# Reading a nanobody interface, one mutant at a time

The target is a GyrI-like small molecule binding domain-containing protein from a Methanophagales archaeon.

Target sequence: MKLAESGEVKVKTTKPQEVAFAVHKGSYQKLGEVFGKLVQWMEENRYAIVGPSVTVCYNDPHTTPEEELVSECQFPVRKRR

Starting nanobody, numbered sequentially along the chain: QVQLQESGGGLVQAGGSLRLSCAASGSIYEILYSGWYRQAPGKEREQVAGITNDDTTYYADSVKGRFTISRDNDTVYLQMNSLKPEDTAVYYCAAIVLYAESRYEVIDYWGQGTQVTVSS

The two are predicted to dock like this:
Amino acid sequence: MKLAESGEVKVKTTKPQEVAFAVHKGSYQKLGEVFGKLVQWMEENRYAIVGPSVTVCYNDPHTTPEEELVSECQFPVRKRR
Amino acid sequence: QVQLQESGGGLVQAGGSLRLSCAASGSIYEILYSGWYRQAPGKEREQVAGITNDDTTYYADSVKGRFTISRDNDTVYLQMNSLKPEDTAVYYCAAIVLYAESRYEVIDYWGQGTQVTVSS
């Protein structure tokens, strides 16, 4: 895939992409377990990982107590036959 | 910045063994999860093994009993035994990193890949 030139801002449309996801409340230091459980679930349910993980942060970690942080861990997937 | 460097790939006869290494360097507060992925020509990329920051491990069915993932500090290893021609692929190390400078950034980093070729 061709990358945009440095400093260039452009618009593109991407294809729909299924993700396997899990929501986590608490410290980001615990996300390893969340990603591990996601991978285990994908293997058990015959999903292939087709790209890099994504972490969505639902609240601002600079102003939110650690135990109140809410994040979502995603892997882009495709169902294996 | 974080960089992942794979090593240990190469050519080996079927039934042989290889050990891959993935060294992480840069602004790392903690590696939360590390994985080894592979992609053969014409096939989907698949994760073959993963390990958490508390040393819980995960394996694809195709490699269970033959491959072992482990880690020591910021280096992740994949011991590959009883190699088969179908294990031929480019193997990529990936890490989900809590970034040192902010501790609020969770970023996925990938190595450049190392070729493993298993001849019959």

Every structure and binding outcome here is computed, and none comes from experiment.

## 1. Asp108Ile

Following Asp108Ile, the complex shows impaired predicted binding. In CDR3, Asp108 rests against the target's Pro52 and hydrogen-bonds to the backbone of Ser53. Isoleucine's side chain cannot make that bond, which may be why the mutant cannot be placed reliably. The starting design remains our template.

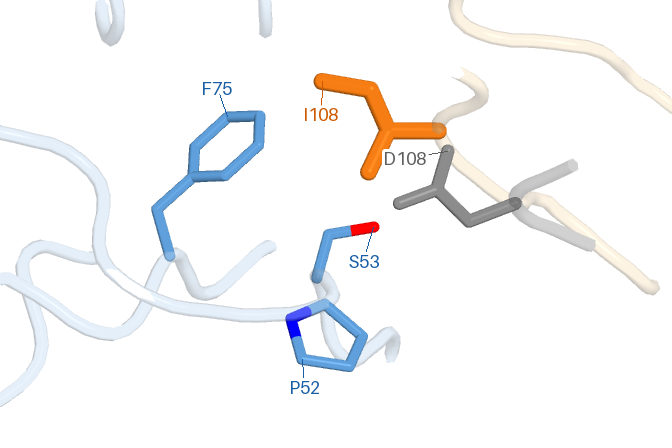
Asp108Ile near Pro52, Ser53 and Phe75, with the old side chain gray, the new one orange and target residues blue. The close-ups each come from a single predicted structure, whose polar contacts are dashed; the text counts only contacts that most of the models share.

## 2. Asp55Gly + Glu105Asp

If the binder takes on Asp55Gly + Glu105Asp, its predicted engagement with the target is enhanced. Neither position, in CDR2 and CDR3 respectively, holds a steady contact before or after. Elsewhere, the binder's Thr56 reaches the target's Gln40, and its Lys64 forms a salt bridge with Glu43. The effect seems indirect, and we cannot credit either change alone. This mutant becomes the template.

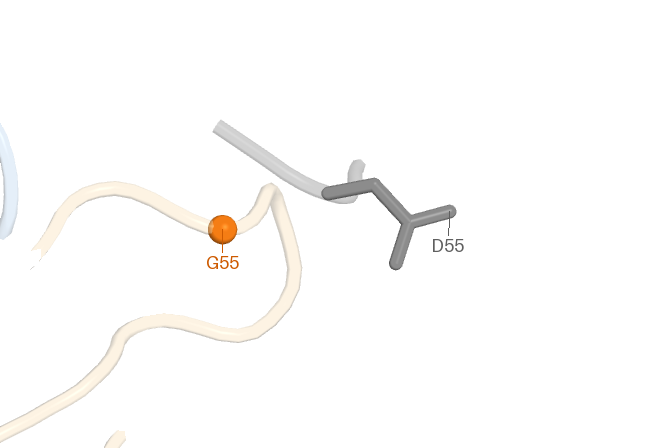
Asp55Gly, with no target residue near enough to draw.

## 3. Ile96Trp

In silico, the affinity of Ile96Trp is on par with the template's. Ile96, in CDR3, touches the target's Phe35 and Ser53. Tryptophan keeps Phe35, adds Phe75 and hydrogen-bonds to Ser53. However, the pose shifts, and the binder's Tyr33 leaves Val39 and Phe75. Gains and losses plausibly cancel, and we keep isoleucine.

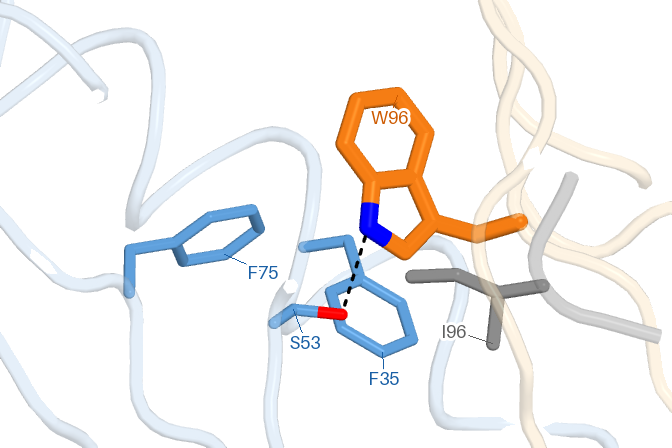
Ile96Trp beside the target's Phe35, Ser53 and Phe75.

## 4. Leu32Tyr + Thr56Ser

Leu32Tyr + Thr56Ser is predicted to weaken binding greatly. In the template, Leu32 of CDR1 lies against the target's Gly32, and Thr56 of CDR2 against Gly36 and Gln40, all on a helix. The mutant has no dependable pose. The added ring or the lost methyl group could each spoil a close fit, and the template stays.

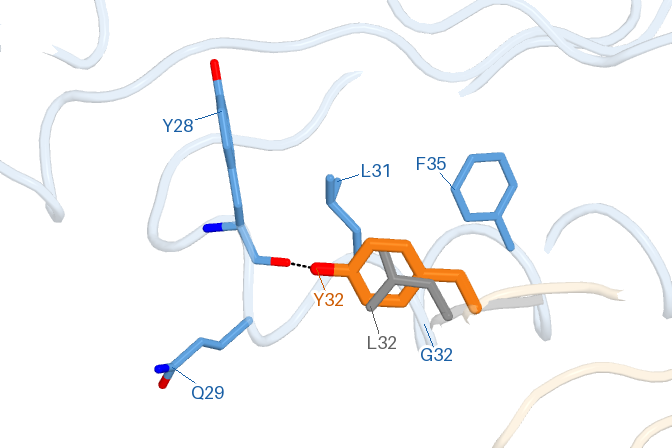
Leu32Tyr with the target's Tyr28, Gln29, Leu31, Gly32 and Phe35.

## 5. Tyr104His + Asp108His

For Tyr104His + Asp108His, the computed verdict is destabilizing for binding. CDR3's Tyr104 covers the target's Pro61 and His62, whereas histidine reaches only Pro61. His108 retains aspartate's hydrogen bonds to Ser53 and adds contacts with Val54 and Thr55. Yet the backbone hydrogen bond between the binder's Gln47 and the target's Ile49 disappears. Local gains need not help the whole interface, and both changes are dropped.

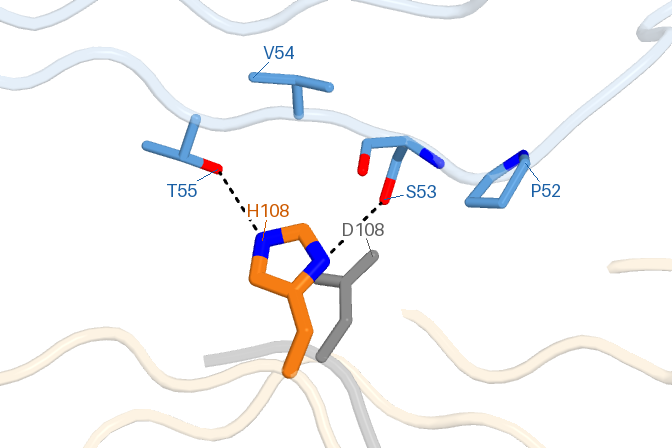
Asp108His beside the target's Pro52, Ser53, Val54 and Thr55.

## 6. Asp105Glu + Asp108Leu

Following Asp105Glu + Asp108Leu, predicted binding is severely impaired. Position 105 still has no steady partner. Leu108 touches the target's Ser53 without hydrogen-bonding to it, the pose moves, and the binder's Tyr37 loses its bond to the Gly51 backbone. A greasy side chain at this polar site is the natural suspect, though the pair does not isolate it. Neither change is kept.

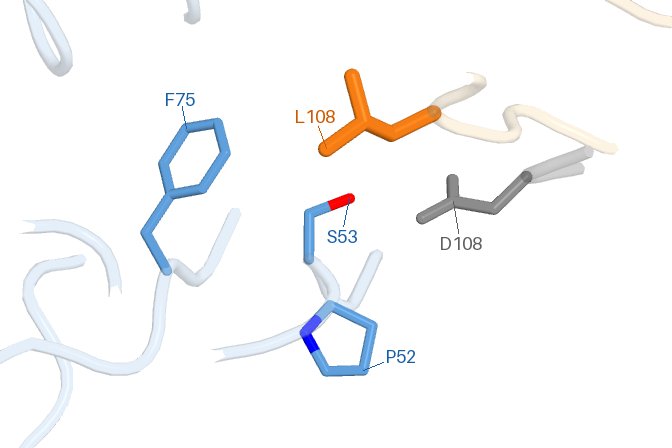
Asp108Leu near the target's Pro52, Ser53 and Phe75.

## 7. Ile107Pro + Asp108Leu

With Ile107Pro + Asp108Leu, engagement will likely be much poorer, and no trustworthy pose emerges. Ile107 has no steady target contact, but proline restricts the backbone and could distort CDR3. Leucine again removes the side chain that bonds to the target's Ser53. Either could contribute, and the template stands.

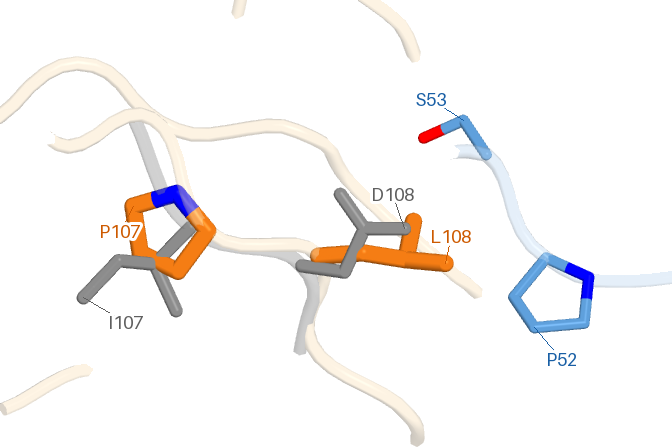
Ile107Pro + Asp108Leu laid onto the template's pose, near the target's Pro52 and Ser53.

## 8. Leu98Asn

In silico, the affinity of Leu98Asn declines relative to the template. Leu98, in CDR3, nestles against the target's Tyr28 and Gln29. Asparagine finds no lasting partner, and the binder shifts, its Leu32 leaving Gly32 and its Tyr33 leaving Phe75. This spot appears to need a nonpolar surface, so leucine stays.

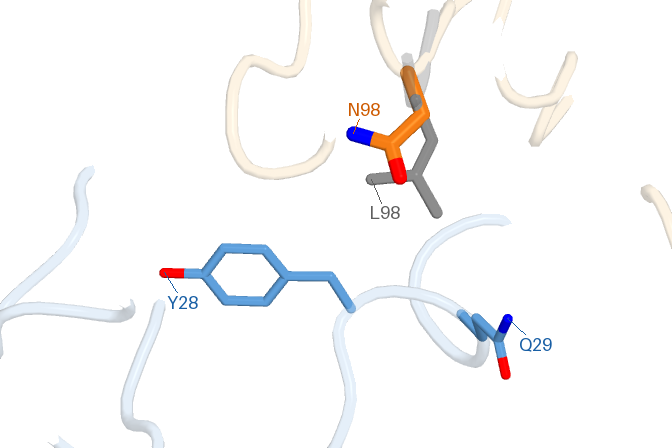
Leu98Asn beside the target's Tyr28 and Gln29.

## 9. Leu32Phe

Leu32Phe weakens predicted binding. Leucine touches only the target's Gly32, while phenylalanine also reaches Gln29, Leu31 and Phe35. The broader contact does not explain the decline. An aromatic ring may fit awkwardly against this helix, which would also agree with the earlier tyrosine mutant. We retain leucine.

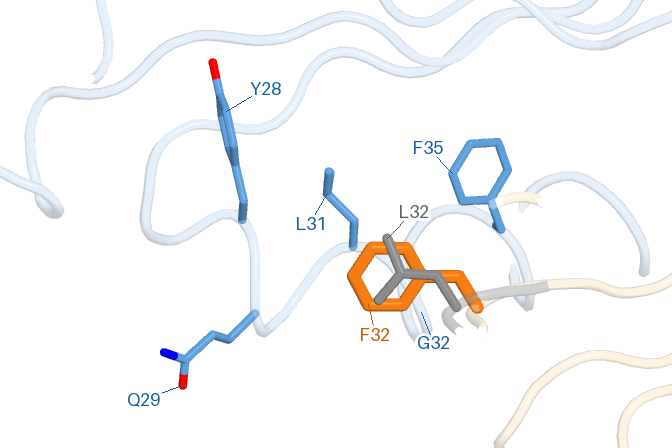
Leu32Phe among the target's Tyr28, Gln29, Leu31, Gly32 and Phe35.

## 10. Arg103Lys

The conservative change Arg103Lys is computed to destabilize the complex. Arg103, in CDR3, reaches the target's Glu66, but lysine merely grazes Tyr28, and the binder's Thr56 also loses Gln40. Both side chains are positive, so arginine's longer reach and broad guanidinium group probably matter. Arginine stays.

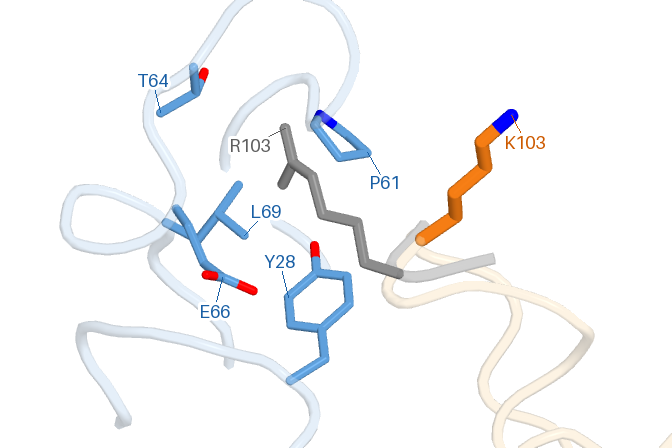
Arg103Lys with the target's Tyr28, Pro61, Thr64, Glu66 and Leu69.

## 11. Asn53His

Following Asn53His, the modelled complex shows impaired binding. Asn53, in CDR2, only brushes the target's Gly32 and Glu33, and histidine makes no steady contact. So small a loss hardly accounts for the result, and the template is unchanged.

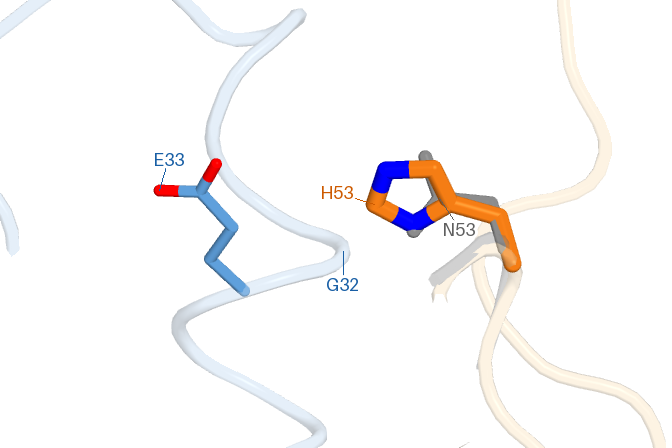
Asn53His near the target's Gly32 and Glu33.

## 12. Asp54Glu

If the binder takes on Asp54Glu, its engagement will likely be enhanced. Asp54, in CDR2, has only a glancing contact with the target's Glu33. The longer glutamate brings its negative charge close to that residue, which would ordinarily be unfavorable, so the contacts do not explain the gain. This mutant becomes the template.

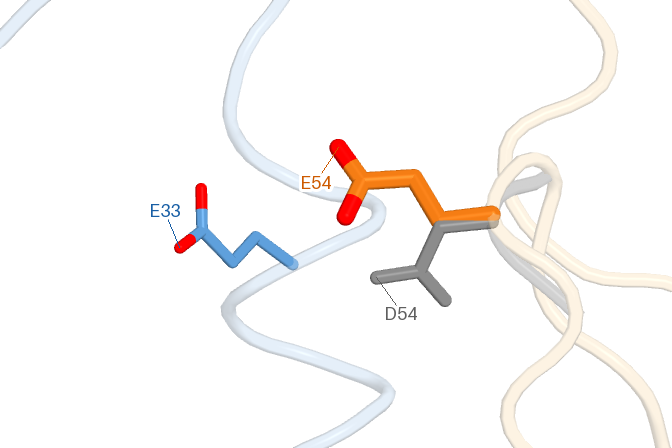
Asp54Glu beside the target's Glu33.

## 13. Tyr104Leu

In silico, Tyr104Leu matches the template's affinity. Leucine covers the target's Pro61 and His62 just as tyrosine does. Meanwhile the binder's Tyr33 gains Phe35, and its Ile96 loses Ser53. Covering this target loop seems to matter more than having an aromatic ring. With nothing gained overall, we keep tyrosine.

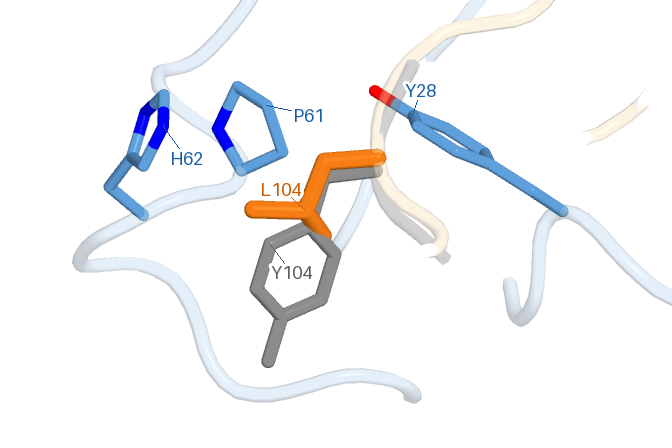
Tyr104Leu with the target's Tyr28, Pro61 and His62.

## 14. Glu54Tyr + Val106His

Glu54Tyr + Val106His sharply weakens predicted binding. Tyr54 replaces the like-charge pairing with contacts to the target's Lys30 and Glu33. In CDR3, Val106 touches the target's Tyr28 and Thr55, while histidine hydrogen-bonds to Thr55 but gives up Tyr28. The pose shifts, and CDR1 loses contacts with Gln29, Gly32 and Phe75. Either larger side chain might displace the binder, and neither is kept.

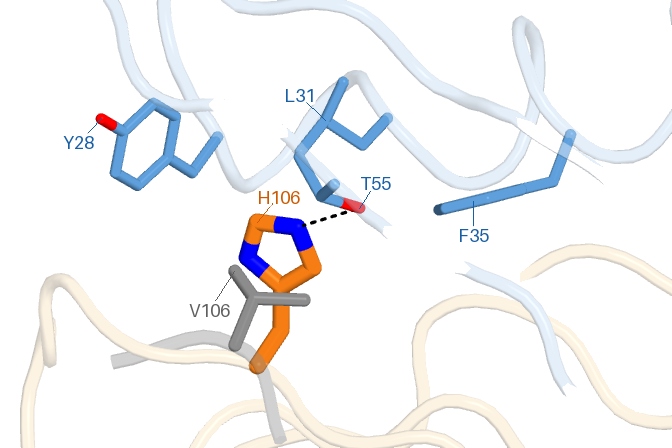
Val106His among the target's Tyr28, Leu31, Phe35 and Thr55.

## 15. Thr52Phe + Glu54Tyr

The computed verdict on Thr52Phe + Glu54Tyr is strongly destabilizing. Thr52, in CDR2, lightly touches the target's Gly32, Phe35 and Gly36, with Glu54 nearby at Glu33. The mutant cannot be placed with confidence. Two new rings may crowd the helix, though we cannot divide the blame. The template stands.

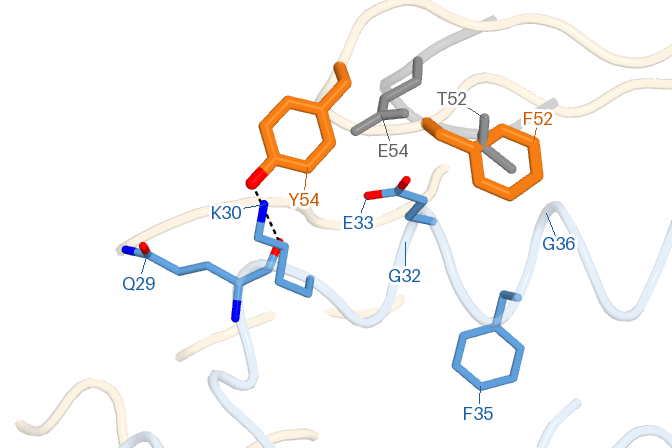
Thr52Phe + Glu54Tyr along the target's Gln29, Lys30, Gly32, Glu33, Phe35 and Gly36.

## 16. Thr52Asn

Following Thr52Asn, the complex shows improved predicted binding. Where threonine only skims the helix, asparagine settles against the target's Gly32 and Gly36 and hydrogen-bonds to the Gly32 backbone. The binder's Tyr33 also gains Phe35, although Ile96 loses Ser53. Glycines leave a helix backbone accessible, which plausibly suits a compact amide. This mutant becomes the template.

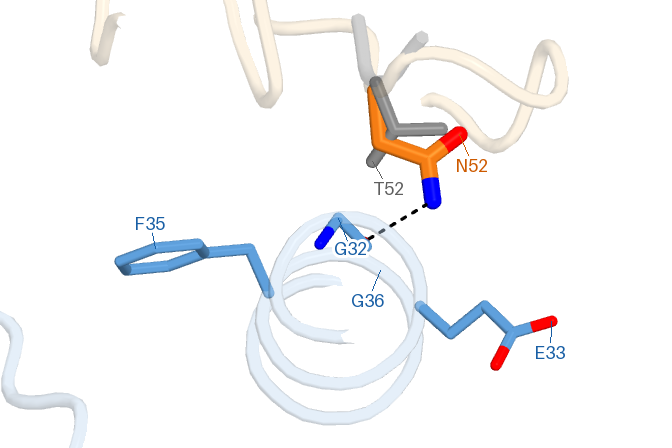
Thr52Asn beside the target's Gly32, Glu33, Phe35 and Gly36.

## 17. Ile96Leu

With Ile96Leu, engagement will likely be impaired. Both isomers touch the target's Phe35, so the local contact offers no explanation. Farther away, despite some new contacts, the binder's Glu44 loses Val50 and its Tyr58 loses a hydrogen bond to the Tyr47 backbone. Side-chain shape here may influence how the whole binder sits. Isoleucine stays.

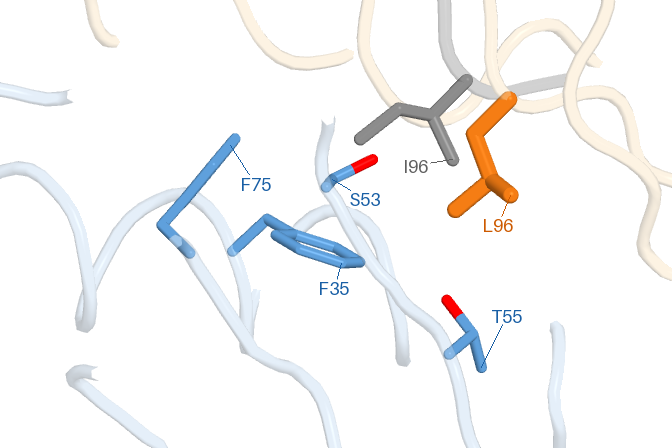
Ile96Leu with the target's Phe35, Ser53, Thr55 and Phe75.

## 18. Asn53His

In silico, Asn53His on the present template lowers affinity steeply. Histidine now presses against the target's Gly32 and Glu33, which asparagine only brushes. The binder also loses its Glu46 salt bridge to Arg80, its Glu44 contact with Val50 and its Tyr58 bond to Tyr47. Histidine fares poorly with or without direct contact, perhaps because it disturbs CDR2 itself. We keep asparagine.

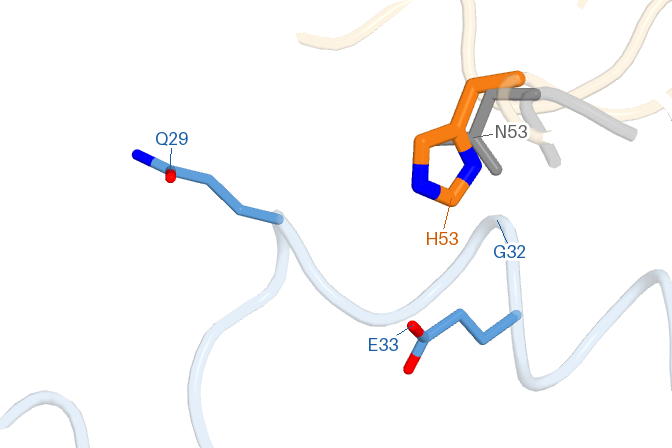
Asn53His near the target's Gln29, Gly32 and Glu33.

## What the predictions favor

The best design is mutant 16, which carries Thr52Asn + Asp54Glu + Asp55Gly + Glu105Asp. Its modelled interface is confident, and its predicted binding is far better than that of the start.

Final sequence: QVQLQESGGGLVQAGGSLRLSCAASGSIYEILYSGWYRQAPGKEREQVAGINNEGTTYYADSVKGRFTISRDNDTVYLQMNSLKPEDTAVYYCAAIVLYAESRYDVIDYWGQGTQVTVSS

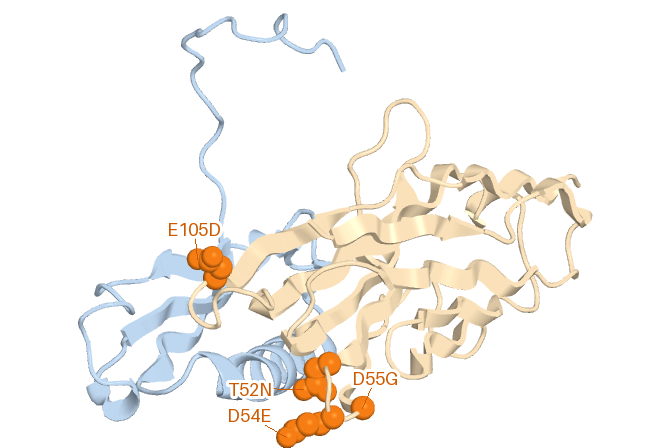
The final complex, with the target pale blue, the binder pale orange and the side chains that differ from the start as orange spheres.

Along the target's helical face, the predictions favor a close fit. The binder's Leu32 and Asn52 meet Gly32, with the amide bonding to the backbone. Nonpolar surfaces cover the neighbors: Leu98 and Val106 at the target's Tyr28, and Ile96 and Tyr33 at Phe35. Glutamate is preferred to aspartate at binder position 54, for no evident reason.

Elsewhere in CDR3, the predictions favor aspartate at 108 to bond with the target's Ser53, arginine at 103 to pair with Glu66, and tyrosine or leucine at 104 to cover Pro61 and His62.

The rest of the modelled interface is never varied directly. The binder's Gln47, Tyr58 and Tyr37 hydrogen-bond to the target backbone between Tyr47 and Gly51. Its Glu44 and Glu46 pair with the target's Arg78 and Arg80, its Asp61 with Arg46, and its Lys64 with Glu43.

The predictions argue against aromatic rings at binder position 32, histidine at 53, leucine at 96, asparagine at 98, lysine at 103 and aliphatic side chains at 108. Bulky residues at 52, 54 and 106 are also suspect, though they appear only in paired changes. Above all, they discourage adding local contact at the expense of the hydrogen bonds and salt bridges that hold the rest of the binder in place.